Engineer: The starting minibinder is: SLPALRVELKEAQEKYKEVAGEFKEFKKQAKKHPDPEKDHEMARYVHLVIIYIILLLPKIARTNGGKLKKEDQEILKKYQNLYNEAVDYMASR

Its target, a PIN family toxin from a Bacillota toxin-antitoxin system, is: MFAVIDTNILVSALWSPGGPPAQILGLVLQGTVRPCYDYRIMEEYRDVLNRPKFKFPSWMVNDLLEQIEAVGVNVMPEPLEIPFDDESDKKFLEVARYCSAPLVTGNRKHFPPDEPLVLLASEFLANYFK

A model of the two together, with the target as the first chain:
Amino acid sequence: MFAVIDTNILVSALWSPGGPPAQILGLVLQGTVRPCYDYRIMEEYRDVLNRPKFKFPSWMVNDLLEQIEAVGVNVMPEPLEIPFDDESDKKFLEVARYCSAPLVTGNRKHFPPDEPLVLLASEFLANYFK
Amino acid sequence: SLPALRVELKEAQEKYKEVAGEFKEFKKQAKKHPDPEKDHEMARYVHLVIIYIILLLPKIARTNGGKLKKEDQEILKKYQNLYNEAVDYMASR
């Protein structure tokens, strides 16, 4: 199935093996969940996951992003005209709406409160995987 | 290159054995002297090594014309199972 994955899900999944973000990453690595992304989302993944404070090995980050590219779907969404508190978050919802796919996030308040596509990691798993 | 990826896979599996063994011994000692921060750190490191191994196998397949040998499929399944076990262990804590 397709999903848009907020960067904070990848960070949480790599930082800690316990919890819904790590379960979602496992589904991505198995090919059960296929990420939808665009070039801006991929560039954010690369920028954030390589930040020194996380100490993720850069070669592992590169391999993860190559796998996301290999199993995922690269799209070119239409812009949204809605205001965001952080305009950099808009791209995730743009891709999610374009793909008609859930957007999985660690923090719902980054997105419009009434957006039905936006799910916490636990909500995504409950809705689609038990 | 494919030979280099084979070396990386072998080394990564040896690293897994080392760190998983260290974590197992740490957990025995931690029953008497709990150290939740070190437990989390060691579990995270084991988790990252498992992820690395899982990512090497599709990279090998892409380098080898999109094919994964039967032996490599068995390795991938082994580490996918170990990934799920690590997630379940941490979820139970």

How do they fit together?

Analyst: The structures, like every gain, loss or neutral result here, are computed rather than measured. Binder helix 2 supplies most of the interface. At one end, Arg44 and His47 meet the target around Trp15 and Pro17. In the middle, Leu48, Ile51, Tyr52, Ile54 and Leu55 cover a hydrophobic patch of target Leu14, Leu29, Trp59, Met60 and Leu64. Farther along, Lys59 and Arg62 form salt bridges with target Asp63 and Glu66. Helix 3 adds Gln80, Tyr83, Val87 and Met90, lying along the target between Pro17 and Gln30.

Engineer: What does Ala43Met+Arg44Asn do in helix 2?

Analyst: Predicted affinity is about the same, so the start remains the parent, the best design so far. Arg44 packs against target Trp15 and Phe56 and hydrogen bonds to the target's Phe54 backbone, whereas asparagine only grazes target Leu14, Trp15 and Ser16. Either residue at 43 just brushes target Pro17. The contacts don't explain why losing arginine costs so little.

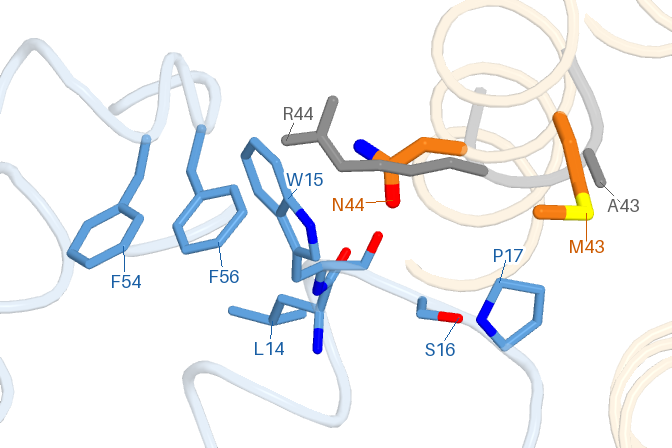
Arg44Asn and Ala43Met near target Trp15, Pro17 and Phe56, with old side chains gray, new ones orange and target residues blue. Only one of the repeated predictions is pictured each time, with dashes for its possible hydrogen bonds; the text goes by what most predictions agree on, which may be fewer bonds.

Engineer: And Pro58Leu+Asp88Asn?

Analyst: Predicted affinity rises sharply, and this becomes the parent. Proline touches target Gln67, while leucine also reaches target Leu29. Lys59 gains a salt bridge to target Glu66. Position 88, in helix 3, has no lasting contact either way. Leucine plausibly extends the hydrophobic face and suits the helix better, though this pair cannot separate the mutations.

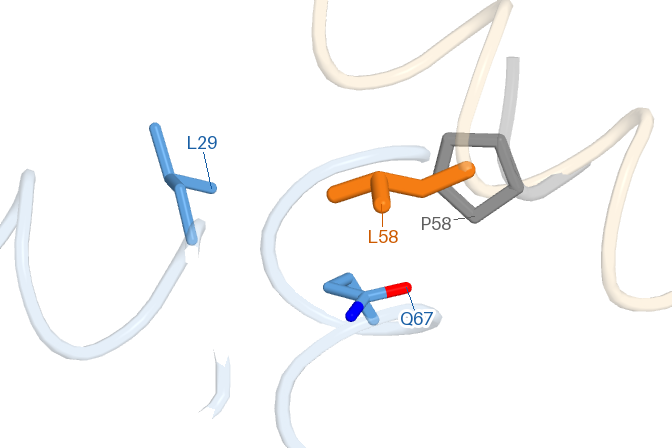
Pro58Leu beside target Leu29 and Gln67.

Engineer: What about Phe26Tyr, in helix 1?

Analyst: It leaves predicted affinity essentially unchanged and is not kept. Neither ring steadily touches the target, so the added hydroxyl has no evident partner there.

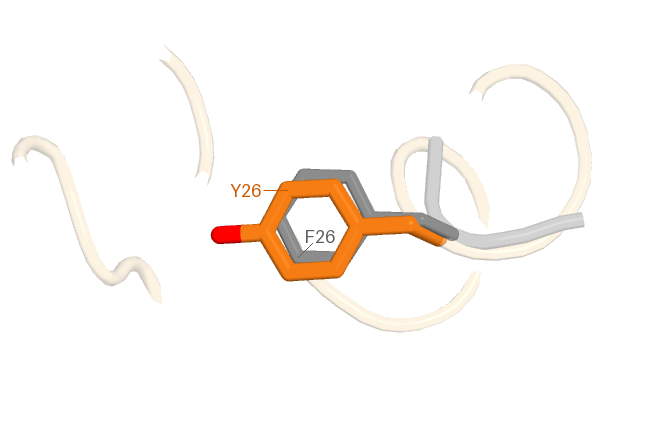
Phe26Tyr, with no target residue close enough to draw.

Engineer: How does His40Thr+Ile51Trp fare?

Analyst: Predicted affinity falls steeply. In the parent, His40 rests on target Trp15 and Ile51 on target Met60, but this design cannot be placed reliably. Tryptophan may be too bulky for the middle of the interface, although its effect is not isolated.

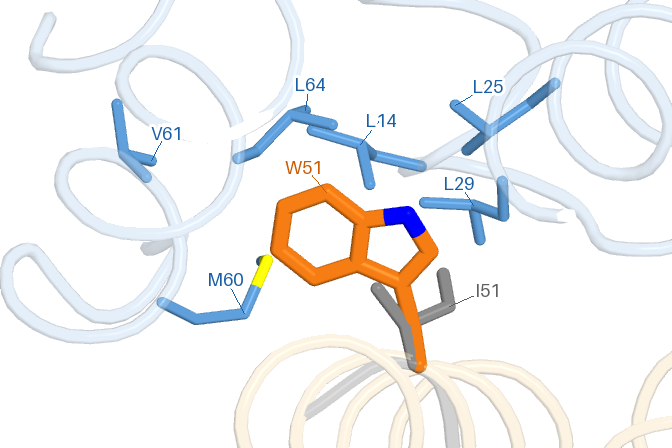
Ile51Trp laid onto the parent's pose, near target Leu14, Leu29, Met60 and Leu64.

Engineer: What happens with Leu58Gln+Lys59Leu?

Analyst: There is a large fall in predicted affinity. Gln58 hydrogen bonds to target Gln67 and the target's Leu29 backbone, but both it and Ile54 stop packing against that leucine. Leu59 cannot keep lysine's salt bridges to target Asp63 and Glu66. The new hydrogen bonds apparently do not repay the lost packing and charge pairing.

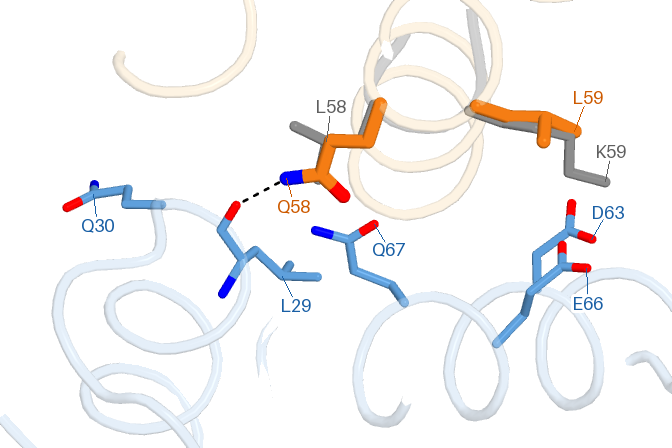
Leu58Gln and Lys59Leu near target Leu29, Asp63, Glu66 and Gln67.

Engineer: And Leu58Ala alone?

Analyst: Predicted affinity falls. Alanine loses target Leu29 and scarcely reaches target Gln67, while Tyr52 loses target Met60. Since alanine also favors helices, this suggests that leucine's reach matters beyond simply replacing proline.

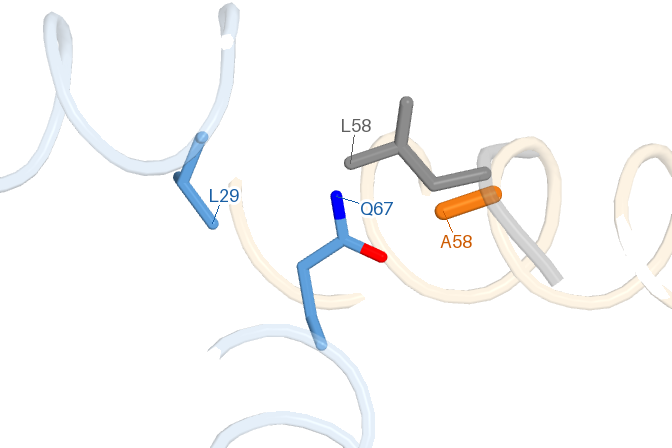
Leu58Ala beside target Leu29 and Gln67.

Engineer: What of His40Phe+Tyr83Val, one in each interface helix?

Analyst: Predicted affinity drops a long way. Tyr83 lies against target Ala22 and Gly26 and hydrogen bonds to that alanine's backbone; valine keeps none of this. Position 40 moves from target Trp15 to Ser16. A short, branched residue at 83 probably cannot span the gap, though either mutation could contribute.

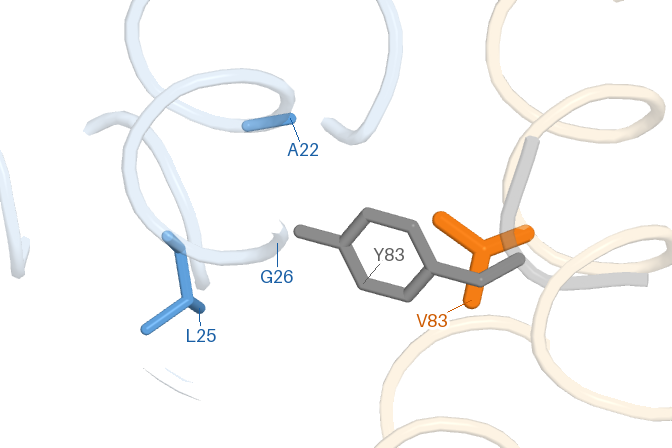
Tyr83Val near target Ala22, Leu25 and Gly26.

Engineer: How about Leu48Met+Leu55Arg, in the middle of helix 2?

Analyst: Predicted affinity falls heavily, and no dependable pose emerges. The parent's Leu48 contacts target Leu14 and Met60, and Leu55 nestles among target Leu29, Met60, Asp63, Leu64 and Gln67. Burying arginine's charge there is a likely cost, but methionine's share is unknown.

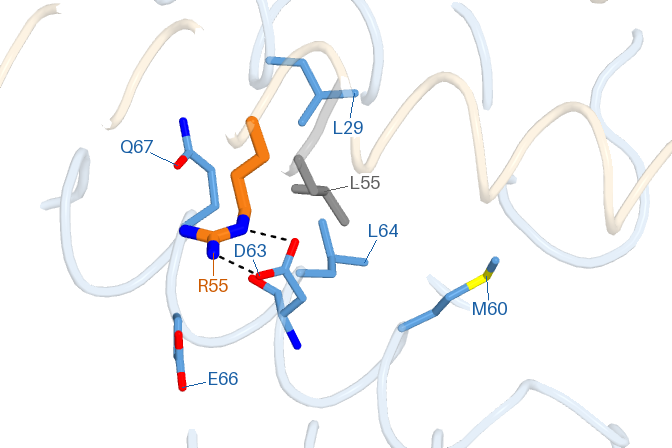
Leu55Arg among target Leu29, Met60, Asp63 and Leu64.

Engineer: What does Asp39Glu do, early in helix 2?

Analyst: Predicted affinity rises, making this the new parent. Neither residue steadily contacts the target, and Met90 loses its contact with target Gly18, so the interface offers no explanation. Glutamate's greater preference for helices is one possibility.

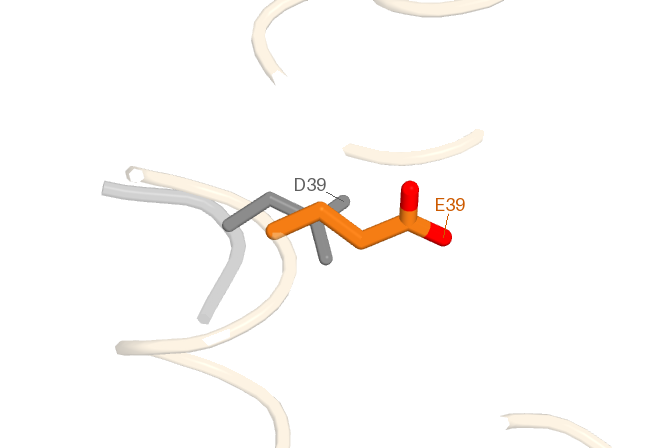
Asp39Glu, with no target residue near enough to show.

Engineer: And Leu55Phe+Tyr83Met?

Analyst: The pair brings a steep fall in predicted affinity. Phe55 keeps target Leu29, Asp63 and Leu64 but loses Gln67. Met83 still touches target Gly26, without tyrosine's packing and hydrogen bond at target Ala22. Lys59 also loses its bridge to target Glu66. Hydrophobic character alone seems insufficient at one or both sites.

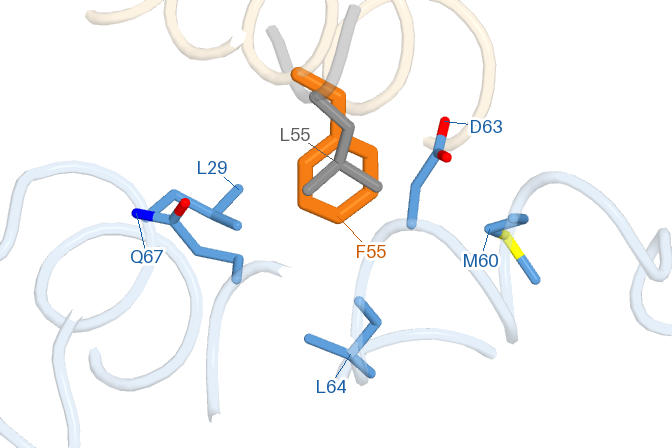
Leu55Phe among target Leu29, Asp63, Leu64 and Gln67.

Engineer: What comes of His40Thr+His47Asn?

Analyst: Predicted affinity rises, and both mutations join the parent. His40 contacts target Trp15 and Ser16, whereas Thr40 sits against target Pro17. His47 hydrogen bonds to the backbone of target Ala13; Asn47 bonds to that of target Pro17 instead, giving up the ring's packing. Ala43 also settles onto this proline. The smaller residues may fit the target loop better together. Threonine's presence here also points toward Ile51Trp as the earlier problem.

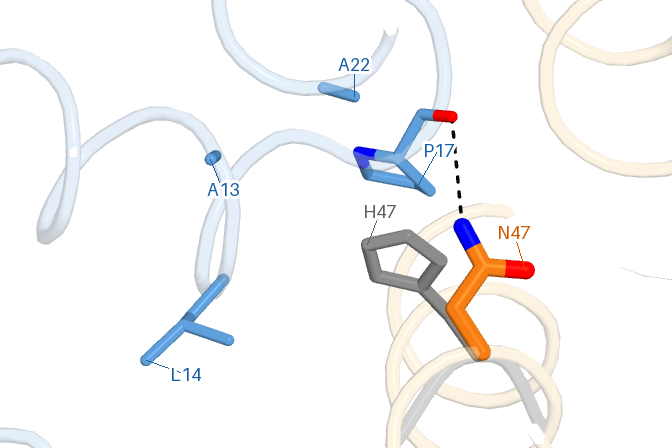
His47Asn near target Ala13, Leu14 and Pro17.

Engineer: How does Arg44Pro+Leu58Tyr compare?

Analyst: It lowers predicted affinity greatly. In this parent, Arg44 packs against target Trp15 and hydrogen bonds to its backbone. Pro44 touches target Pro17 instead, and Thr40, Ala43 and Asn47 lose their previous interactions there. Tyr58 keeps target Gln67 and adds packing and a backbone hydrogen bond at target Leu29. Proline may distort the helix enough to outweigh those additions.

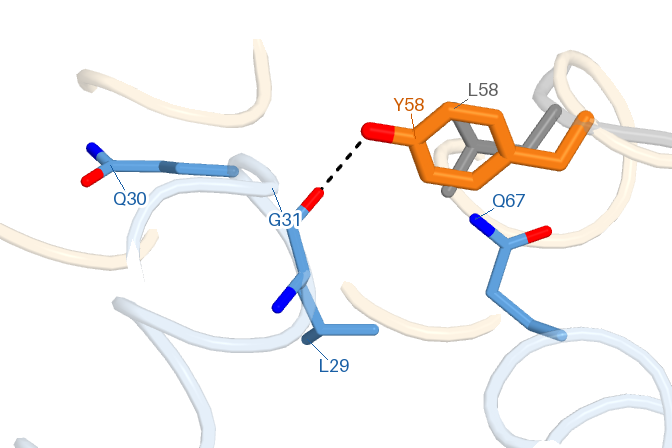
Leu58Tyr near target Leu29, Gln30 and Gln67.

Engineer: And Ile51Arg+Asn84Glu?

Analyst: Predicted affinity falls sharply, leaving the binder's placement uncertain. The parent's Ile51 now rests on target Leu29, while Asn84 only skims target Gln30. Together with the tryptophan design, this suggests that position 51 suits a compact hydrophobic residue, though both designs carry a second mutation.

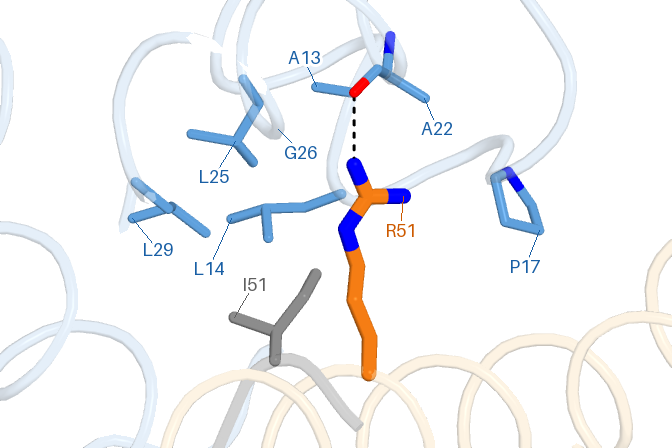
Ile51Arg near target Leu14, Leu25 and Leu29.

Engineer: What about Gln80Lys+Tyr83Trp, both in helix 3?

Analyst: Predicted affinity is far lower. Gln80 hydrogen bonds to the backbone of target Leu29 and packs against target Gln30, which lysine hardly reaches. Trp83 contacts target Leu25, Gly26 and Leu29 but lacks the bond to target Ala22. Contacts around target Pro17 also rearrange. A larger ring seemingly cannot make up for the missing backbone hydrogen bonds.

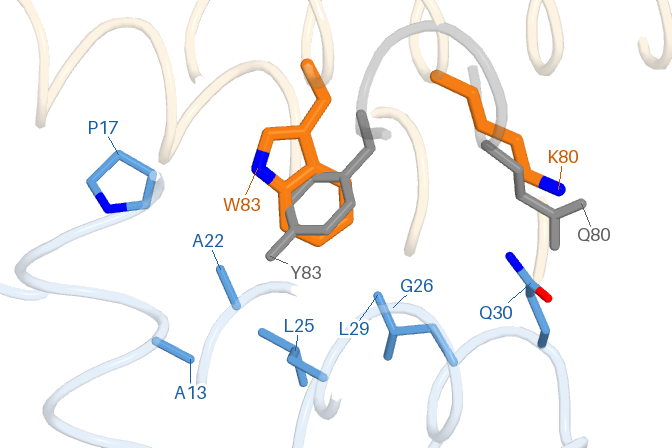
Tyr83Trp and Gln80Lys near target Ala22, Gly26, Leu29 and Gln30.

Engineer: What is the effect of Arg44Gln+Arg62Lys?

Analyst: Predicted affinity falls. Gln44 preserves both interactions with target Trp15. Arg62, however, has a salt bridge to target Glu66, a hydrogen bond to target Gln67 and packing against target Ala70, and lysine only brushes these residues. That points tentatively to arginine's reach and branched head mattering beyond its charge.

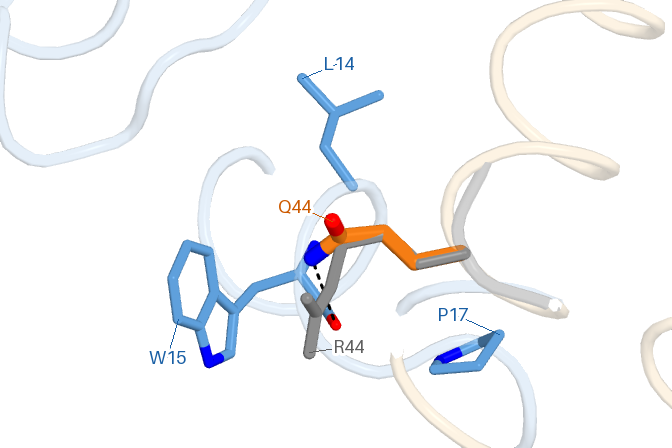
Arg44Gln beside target Leu14, Trp15 and Pro17.

Engineer: And Arg44Tyr+Tyr83Thr?

Analyst: A large drop in predicted affinity follows, with no trustworthy pose. Both replaced residues hydrogen bond to the target backbone in the parent, at Trp15 and Ala22. Threonine may be too short at 83, like valine, but the effects cannot be separated.

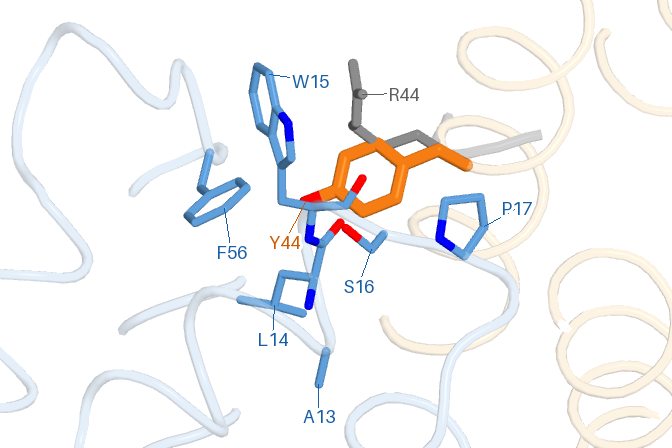
Arg44Tyr laid onto the parent's pose, near target Trp15, Pro17 and Phe56.

Engineer: How does Arg44Asn+Gln80Glu do?

Analyst: Predicted affinity falls substantially. Asn44 keeps the backbone bond to target Trp15 but packs against target Pro17, where Thr40 and Ala43 lose contact and Asn47 loses its hydrogen bond. Glu80 lacks glutamine's amide donor and loses the bond to target Leu29. Arg44Asn appears in an earlier neutral pair, but on a different parent, so Glu80 cannot take all the blame.

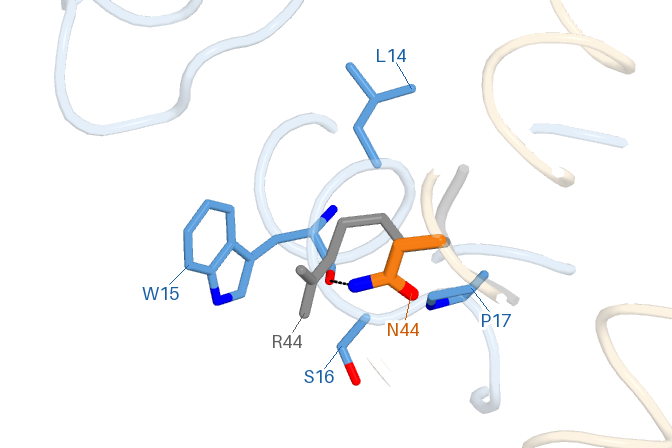
Arg44Asn beside target Trp15, Ser16 and Pro17.

Engineer: What about Gln80His+Met90Leu?

Analyst: Predicted affinity holds about level, and the parent stays. His80 packs against target Leu29 and Gln30 without the backbone bond, and Leu90 touches target Pro17 as methionine does. Packing may therefore suffice at 80. Thr40, Ala43 and Asn47 lose the same interactions as in several poorer designs, so those losses alone probably don't explain the falls.

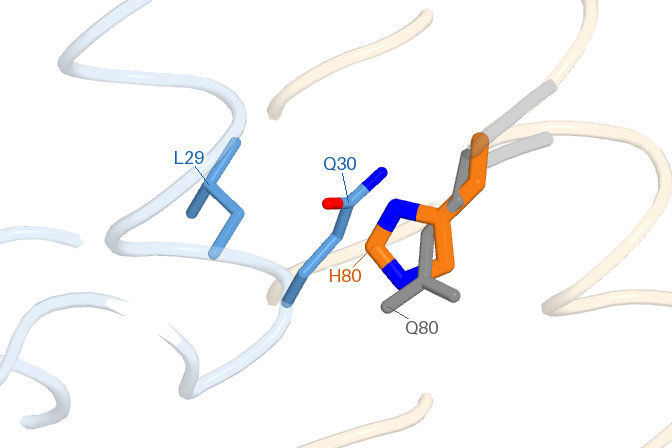
Gln80His beside target Leu29 and Gln30.

Engineer: And Arg44Tyr+Tyr52Phe?

Analyst: Predicted affinity falls far below the parent's. Tyr44 packs against target Trp15 without the backbone hydrogen bond. Phe52 retains target Trp59 but loses target Met60, which Ile51 picks up, and contacts around target Pro17 shift again. The missing arginine, the missing hydroxyl or both could be responsible.

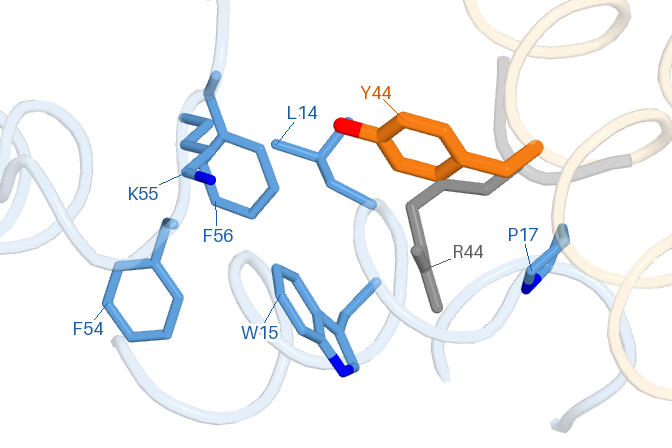
Arg44Tyr near target Trp15, Phe54 and Phe56.

Engineer: Which design comes out best overall?

Analyst: The one carrying Asp39Glu+His40Thr+His47Asn+Pro58Leu+Asp88Asn, with a confidently modelled interface and predicted affinity far above the start. Its sequence is: SLPALRVELKEAQEKYKEVAGEFKEFKKQAKKHPDPEKETEMARYVNLVIIYIILLLLKIARTNGGKLKKEDQEILKKYQNLYNEAVNYMASR

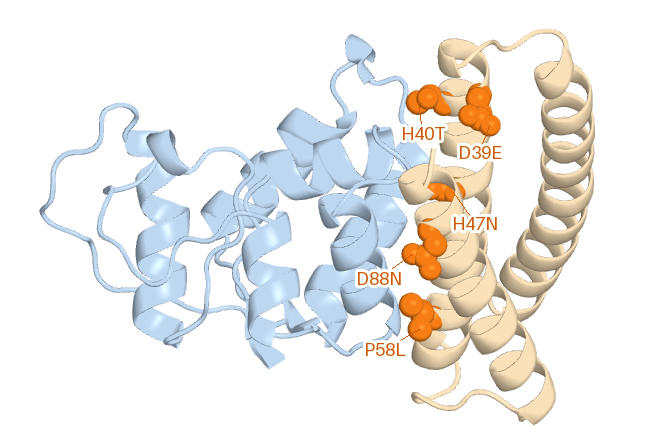
The whole final complex, with the target pale blue, the binder pale orange and side chains that differ from the start as orange spheres.

Engineer: So what does this target want from a binder?

Analyst: The predictions favor a helix presenting Leu48, Ile51, Tyr52, Ile54 and Leu55 to the target's hydrophobic patch, extended by leucine rather than alanine at 58. Beside these, they favor Lys59 and Arg62 facing target Asp63 and Glu66. At the other end, they favor Arg44 against target Trp15, the small polar pair Thr40 and Asn47 at target Pro17, and Glu39 outside the interface. On helix 3, they favor tyrosine at 83, which both packs and bonds to the target backbone, and glutamine or histidine at 80.

They disfavor designs with bulk or charge at 51 and 55, charge at 80, proline or tyrosine at 44, lost salt bridges, or any of the tried replacements for Tyr83. Those warnings come from paired mutations, so they apply more firmly to the combinations than to any single residue.